# Minibinder substitutions against a SiaC family protein

The target was a SiaC family regulatory phosphoprotein domain-containing protein.

Target sequence: MLDIPATKTSPRIFFSEESKKLKISGESYPENTFAFFEPVFTWLNTELPNYDQVTIEVNIRYMNSSSTKCLLDIMDMLAEAAEKGSNISAIWYYDPENERSHEIALEFGEDVSIPFIIKPEDQSGQS

Starting binder sequence: QEERDRARRRRRAFRDAFYEAYEERMRRRGIGNGRDPDSDYYVILFLRLFRRWSRLFLAALAQ

The two are predicted to dock like this:
């Protein structure tokens, strides 16, 4: 089981057994980024092989460069699982009111070898 | 399989080394990992530099 609650500086990260989705959402600038992501790396090493299908969904409003590097590490581990036969894909949400958010999604996707879908976050009814 | 695993380990080692060099450079400029209004710019810069150097690294190995 993987369910890490969000804090002011770190995203929520959880894996839904029902939908087979690994969801990462919120903001990410933890003081010790590697320590924060360590349980995620552990889950990917020990539990990811038990699944024949996983979709990672990323919805981060803000991230620093260290979090970006950790996300690249996560994507590499997912790509390894895909190479070994698991059905792996990614959905990256961006903020349509932030041009750089979309640019980050495009730039990040250039370094990801699994299917990578970029979608605007739906903000209707929000202020 | 063994060759694919070796290539993956080399890519991972390159990414780690590249990030450490990048992080040292940012630290010298006083740019930390806290919340920064210009962080989107630095993330885009990191990704573009990483991709450029990764491609050069892979091309050199193919020679």
């Amino acid at each position: 089981m993987l369910d890490i609650p969000a804090t002011k500086t770190s995203p929520r990260i959880f894996f839904s057994e029902e939908s087979k989705k690994l969801k990462i959402s919120g903001e990410s600038y933890p003081e010790n980024t590697f320590a924060f992501f360590e349980p995620v790396f552990t889950w990917l090493n020990t539990e990811l092989p038990n699944y024949d299908q996983v979709t990672i969904e990323v919805n981060i409003r803000y991230m620093n460069s260290s979090s970006t590097k950790c996300l690249l590490d996560i994507m590499d581990m997912l790509a390894e699982a895909a190479e070994k036969g698991s059905n792996i894909s990614a959905i990256w949400y961006y903020d349509p009111e932030n041009e750089r958010s979309h640019e980050i999604a495009l730039e990040f996707g250039e370094d990801v070898s699994i299917p990578f879908i970029i979608k605007p976050e739906d903000q209707s009814g929000q202020s | 399989q063994e060759e694919r695993d070796r290539a993956r380990r080399r890519r991972r080692a390159f990414r780690d080394a590249f990030y450490e060099a990048y992080e040292e450079r940012m630290r010298r400029r006083g740019i930390g990992n806290g919340r920064d209004p210009d962080s989107d710019y630095y993330v885009i810069l990191f990704l573009r530099l990483f991709r450029r150097w990764s491609r050069l690294f892979l091309a050199a190995l193919a020679q």

All structures and outcomes here were predicted by a model, not measured, and real binding may differ.

## Trial 1: tyrosine 41 to aspartate

Aspartate at position 41, in the binder's second helix, ranked worse than the starting sequence. Tyrosine had only grazed target Arg100, whereas aspartate formed a salt bridge with it, so the contacts did not explain the decline.

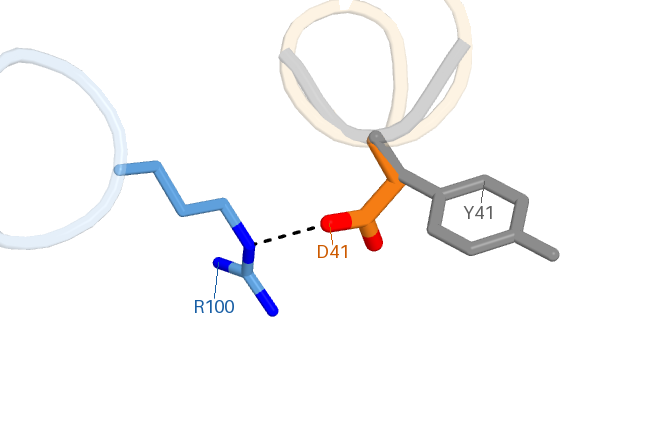
Tyrosine 41 to aspartate beside target Arg100, with the old side chain gray, the new one orange and the target blue. These views use one predicted model apiece and draw its polar contacts as dashes; the text follows the consensus of the predictions, so the two can differ.

## Trial 2: arginine 12 to tyrosine

Tyrosine at position 12, in the first helix, scored far below the parent sequence. It rested against target Asp76, where arginine had made no lasting contact. Removing a positive charge near this acidic patch may have been costly.

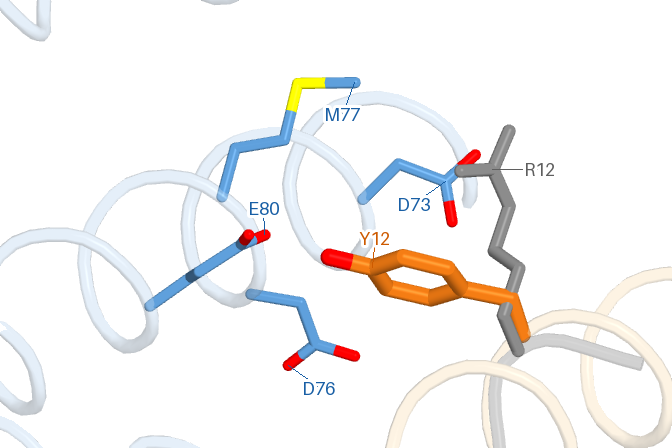
Arginine 12 to tyrosine, with target Asp73, Asp76, Met77 and Glu80.

## Trial 3: tyrosine 19 to glutamine, leucine 47 to isoleucine

With Gln19 and Ile47, the binder ranked far lower and could not be placed reliably. Its Tyr19 had covered target Ser66 and Lys69, and its Leu47 had met target Thr68, Glu107 and Phe108. Disturbing either helix's packing could have been responsible.

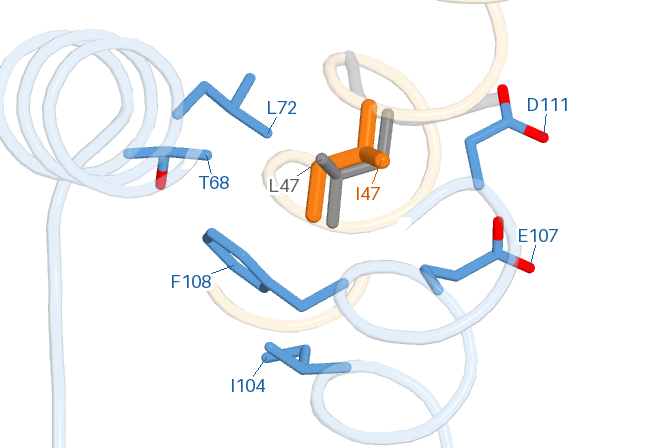
Leucine 47 to isoleucine, with target Thr68, Leu72, Glu107 and Phe108.

## Trial 4: arginine 35 to proline

Proline at loop position 35 underperformed in silico. It kept arginine's packing against target Tyr29 and Tyr62 but lost the salt bridge to Glu27, a plausible cause. Binder Ser39 also lost its hydrogen bond to the backbone of target Met63.

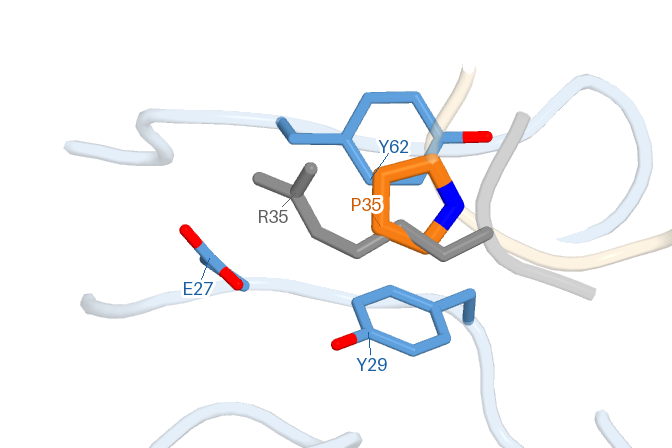
Arginine 35 to proline, with target Glu27, Tyr29 and Tyr62.

## Trial 5: aspartate 16 to tryptophan, phenylalanine 50 to arginine

The binder carrying Trp16 and Arg50 was predicted to bind far worse, and no dependable complex emerged. The substitutions removed both an aspartate paired with target Lys69 and a ring lying against target Leu72 and Asp111, so their effects could not be separated.

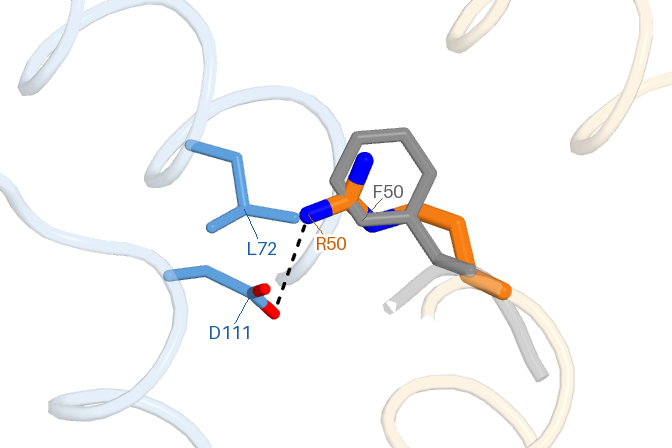
Phenylalanine 50 to arginine, with target Leu72 and Asp111.

## Trial 6: arginine 15 to isoleucine, serine 39 to valine

Binder Ile15 and Val39 together ranked about level with the parent sequence and were not kept. Isoleucine gave up salt bridges to target Asp73 and Asp76, touching only Lys69. Valine lost hydrogen bonds to target Tyr62 and Met63 but added packing against Asn64. One change may have offset the other.

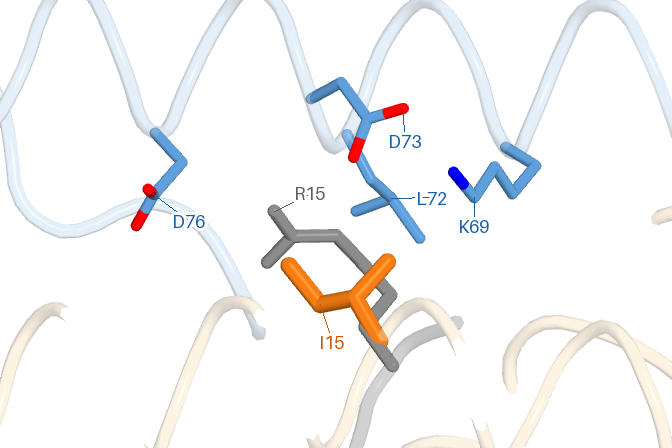
Arginine 15 to isoleucine, with target Lys69, Leu72, Asp73 and Asp76.

## Trial 7: asparagine 33 to aspartate

Aspartate at loop position 33 ranked better and entered the parent sequence. It retained asparagine's backbone hydrogen bond to target Asn64, adding bonds to the target's Asn64 and Ser66 side chains and Ser65 and Ser66 backbone. A target helix begins there, and its exposed amide groups probably suited a negative charge.

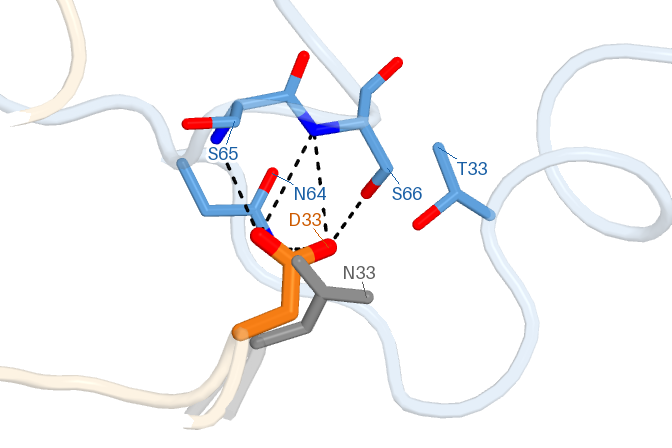
Asparagine 33 to aspartate, with target Asn64, Ser65 and Ser66.

## Trial 8: tyrosine 19 to leucine, aspartate 33 to histidine

The binder with Leu19 and His33 scored far below the new parent sequence. Leucine still lay against target Ser66 and Lys69 and added Ser65, but histidine held no stable contact. Losing aspartate's hydrogen bonds was a likely contributor, though neither substitution was tested alone.

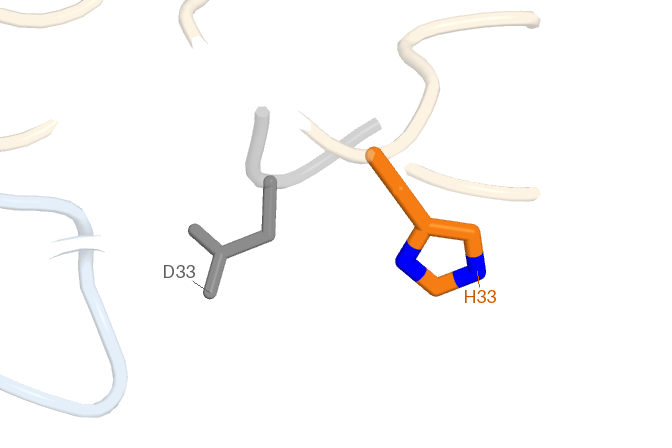
Aspartate 33 to histidine, with the old binder laid onto the new pose and no target residue near enough to draw.

## Trial 9: glutamate 23 to valine, phenylalanine 46 to tyrosine

Binder Val23 and Tyr46 outperformed the parent sequence in silico, and both were carried forward. Position 23, in the first helix, had no consistent partner before or after. In the second helix, phenylalanine had touched target Thr68, Lys69 and Leu72, while tyrosine touched only Thr68. Binder Leu47 now reached target Leu72, and binder Arg51 paired with target Asp111, but the contacts did not reveal which substitution helped.

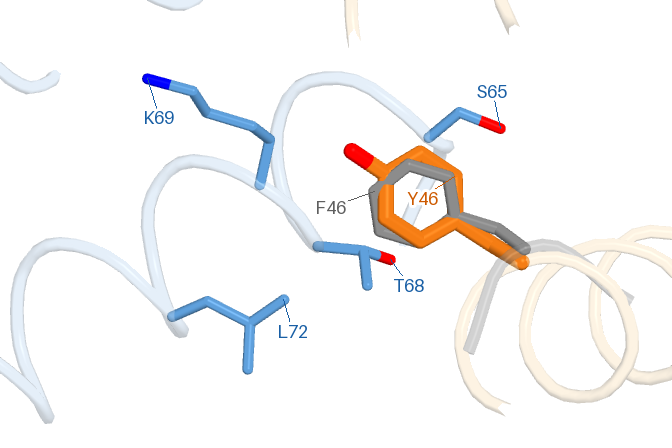
Phenylalanine 46 to tyrosine, with target Ser65, Thr68, Lys69 and Leu72.

## Trial 10: isoleucine 44 to lysine

Lysine at position 44, in the second helix, ranked lower. It traded isoleucine's packing against target Arg100, Glu103 and Ile104 for a salt bridge to Glu103, while binder Arg48 lost its own bridge to that glutamate. Nonpolar packing seemed more valuable here than a relocated charge pair.

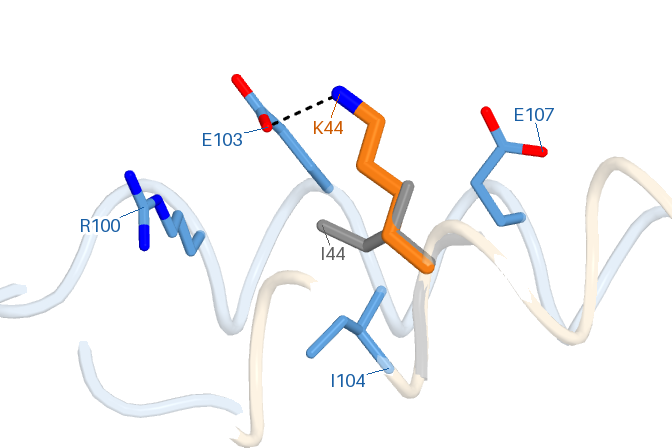
Isoleucine 44 to lysine, with target Arg100, Glu103 and Ile104.

## Trial 11: tyrosine 19 to aspartate, arginine 51 to proline

With Asp19 and Pro51, the binder ranked far worse and its placement became uncertain. Tyrosine had contacted target Phe34, Ser66 and Lys69, and arginine had formed salt bridges with target Glu107 and Asp111. Either loss could have mattered, as could proline's tendency to break helices.

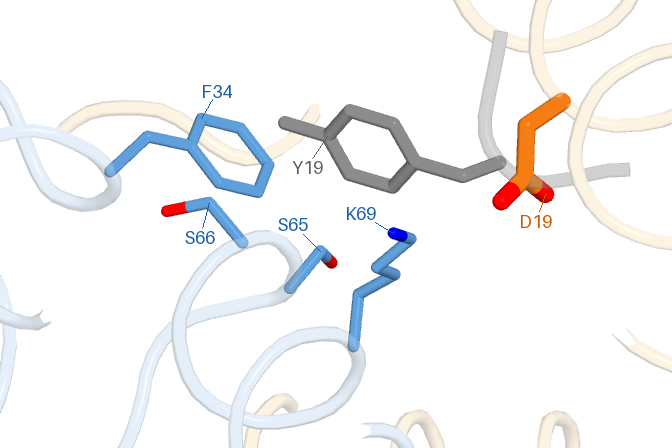
Tyrosine 19 to aspartate, overlaid on the earlier pose, with target Phe34, Ser66 and Lys69.

## Trial 12: tyrosine 19 to glutamate, leucine 47 to proline

Predicted binding was far worse with binder Glu19 and Pro47, and no trustworthy arrangement was found. Glutamate replaced the ring beside target Phe34, while proline replaced a mid-helix leucine touching target Thr68, Leu72, Glu107 and Phe108. Lost packing and a distorted helix were both possible causes.

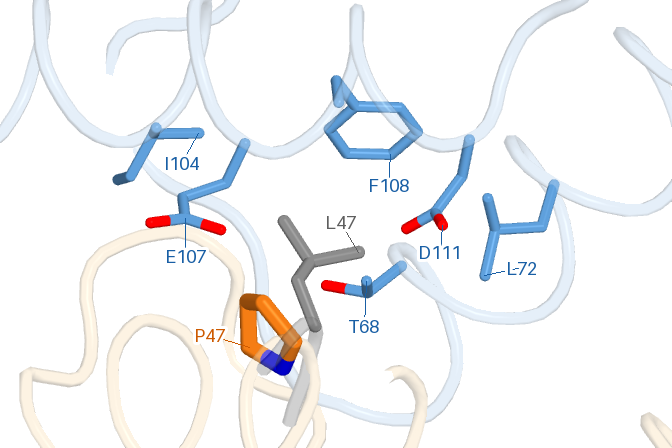
Leucine 47 to proline, overlaid on the earlier pose, with target Thr68, Leu72 and Phe108.

## Trial 13: isoleucine 44 to methionine, arginine 51 to glycine

Binder Met44 and Gly51 underperformed heavily in silico. Methionine kept contact with target Glu103 and Ile104 but not Arg100. Glycine lost the salt bridges to target Glu107 and Asp111, although binder Arg55 took over the latter. Glycine may also have loosened the helix, but its share of the decline was unknown.

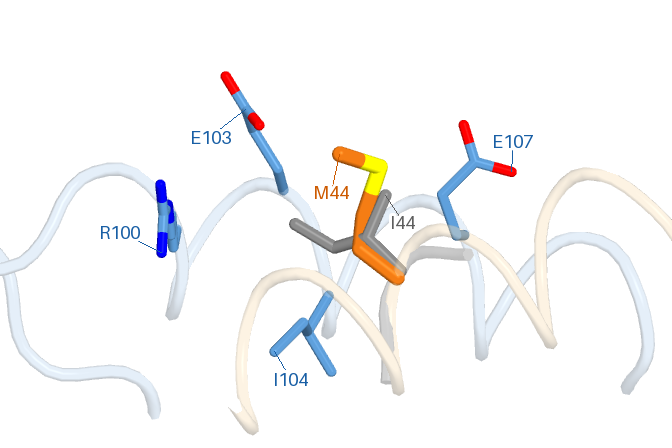
Isoleucine 44 to methionine, with target Arg100, Glu103 and Ile104.

## Trial 14: aspartate 33 to proline

Proline at loop position 33 scored below the parent sequence. Only the backbone hydrogen bond to target Asn64 survived, supporting the inference that aspartate's side-chain bonds to target Asn64, Ser65 and Ser66 gave it its advantage.

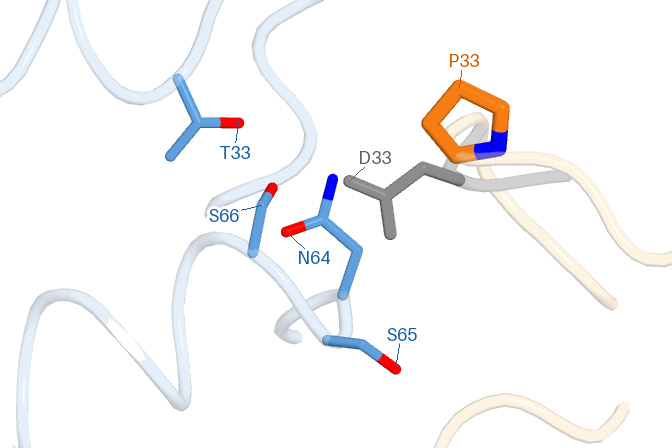
Aspartate 33 to proline, with target Asn64, Ser65 and Ser66.

## Trial 15: valine 43 to alanine, isoleucine 44 to arginine

Placing Ala43 and Arg44 in the binder's second helix ranked far lower. Alanine met target Asn64 and Ser65 instead of Met63 and Ile104. Arginine lost isoleucine's contacts with target Glu103 and Ile104 and put a positive charge beside Arg100. Reduced hydrophobic packing and charge repulsion may both have contributed.

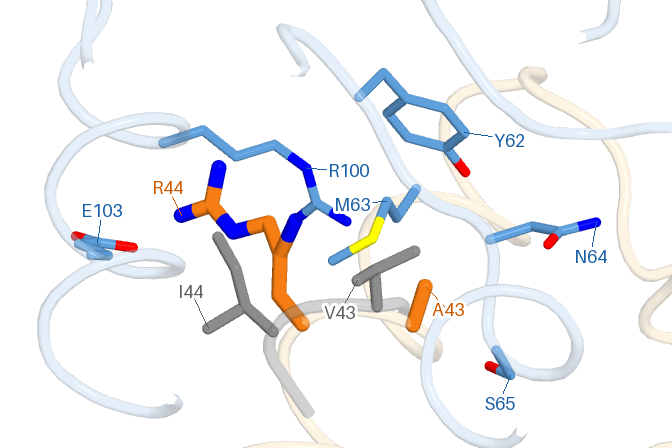
Valine 43 to alanine and isoleucine 44 to arginine, with the old binder laid onto the new pose near target Met63, Asn64 and Arg100.

## Trial 16: arginine 8 to tyrosine, serine 39 to methionine

The binder with Tyr8 and Met39 ranked higher and became the parent sequence. Tyrosine, in the first helix, still lay against target Asp76 and Glu80 but lacked arginine's salt bridges to Asp76 and Glu83. Methionine, in the second, extended serine's packing against target Tyr62 to Asn64, and binder Asp40 gained a salt bridge with target Arg100. Fuller packing may have helped, though neither substitution could be credited alone.

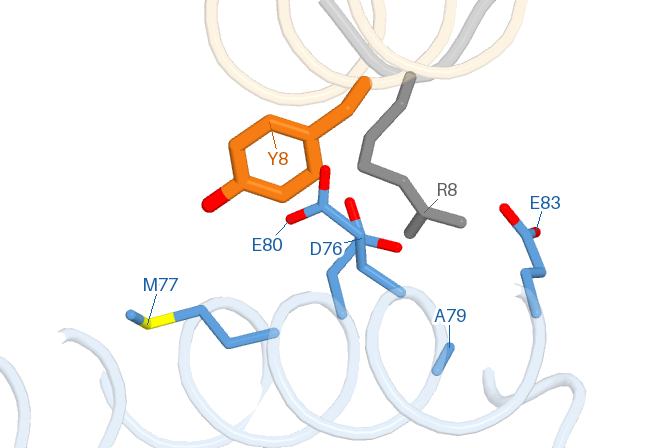
Arginine 8 to tyrosine, with target Asp76, Glu80 and Glu83.

## Trial 17: arginine 15 to phenylalanine

With phenylalanine at position 15, in the first helix, the design was predicted to bind far worse. The ring touched only target Lys69, losing arginine's contact with Leu72 and salt bridges to Asp73 and Asp76. Isoleucine had lost those bridges without a net penalty in trial 6, so perhaps the ring fitted poorly, or that binder's Val39 or Arg8 had compensated.

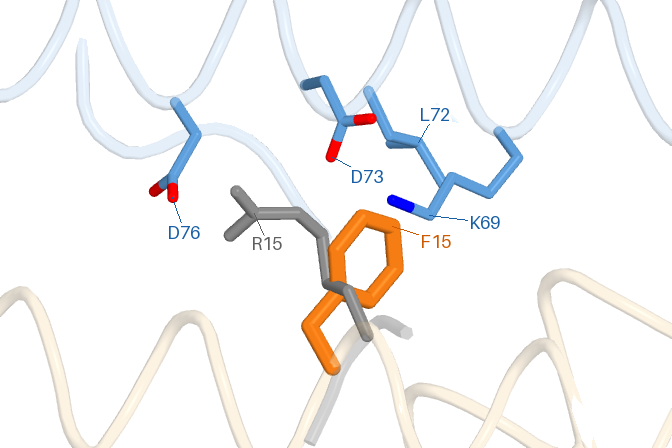
Arginine 15 to phenylalanine, with target Lys69, Leu72, Asp73 and Asp76.

## Trial 18: leucine 47 to tryptophan

Tryptophan at position 47 scored far below the parent sequence. It kept leucine's contacts with target Thr68, Leu72, Glu107 and Phe108 and added Asp111, but binder Arg11 lost its salt bridge to target Asp76. The bulky ring may have shifted how the helices sat.

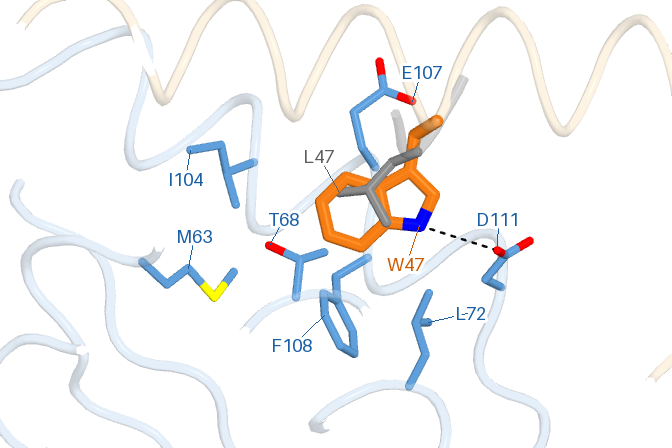
Leucine 47 to tryptophan, with target Thr68, Leu72, Phe108 and Asp111.

## The resulting design and the target's preferences

The best design came from trial 16 and ranked far better than the start, with a confidently predicted interface. It carried Tyr8, Val23, Asp33, Met39 and Tyr46.

Final binder sequence: QEERDRAYRRRRAFRDAFYEAYVERMRRRGIGDGRDPDMDYYVILYLRLFRRWSRLFLAALAQ

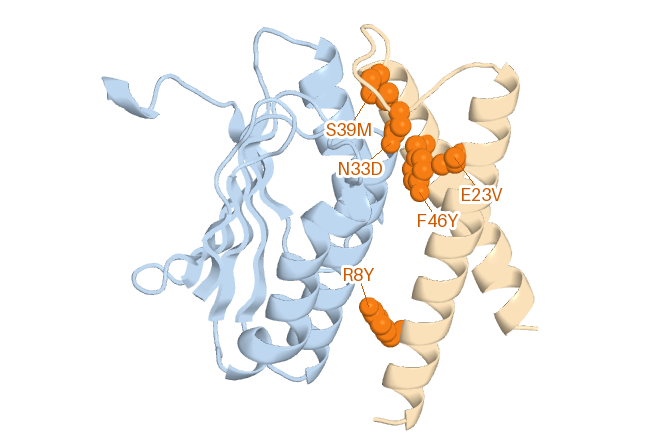
The final complex, with the target pale blue, the binder pale orange and the substituted side chains as orange spheres.

The predictions favored medium-sized hydrophobic side chains at binder positions 43, 44 and 47, facing the target patch of Met63, Thr68, Leu72, Ile104 and Phe108. Binder Tyr19 and Phe50 added aromatic packing, although they were only ever replaced alongside other residues. Likewise, binder Tyr8 with Met39, and Val23 with Tyr46, were supported only as pairs.

The clearest polar preference was for aspartate at binder position 33, hydrogen bonding to target Asn64 through Ser66. The predictions also favored keeping binder arginines near acidic target residues: position 35 by Glu27, positions 12 and 15 around Asp73 and Asp76, and, less certainly, position 51 by Glu107.

On the binder, they argued against tryptophan at 47, lysine at 44, aspartate at 41, aromatic rings at 12 or 15 and proline at 33 or 35, and probably against proline or glycine within the second helix. An added contact or salt bridge was not enough by itself to improve predicted binding.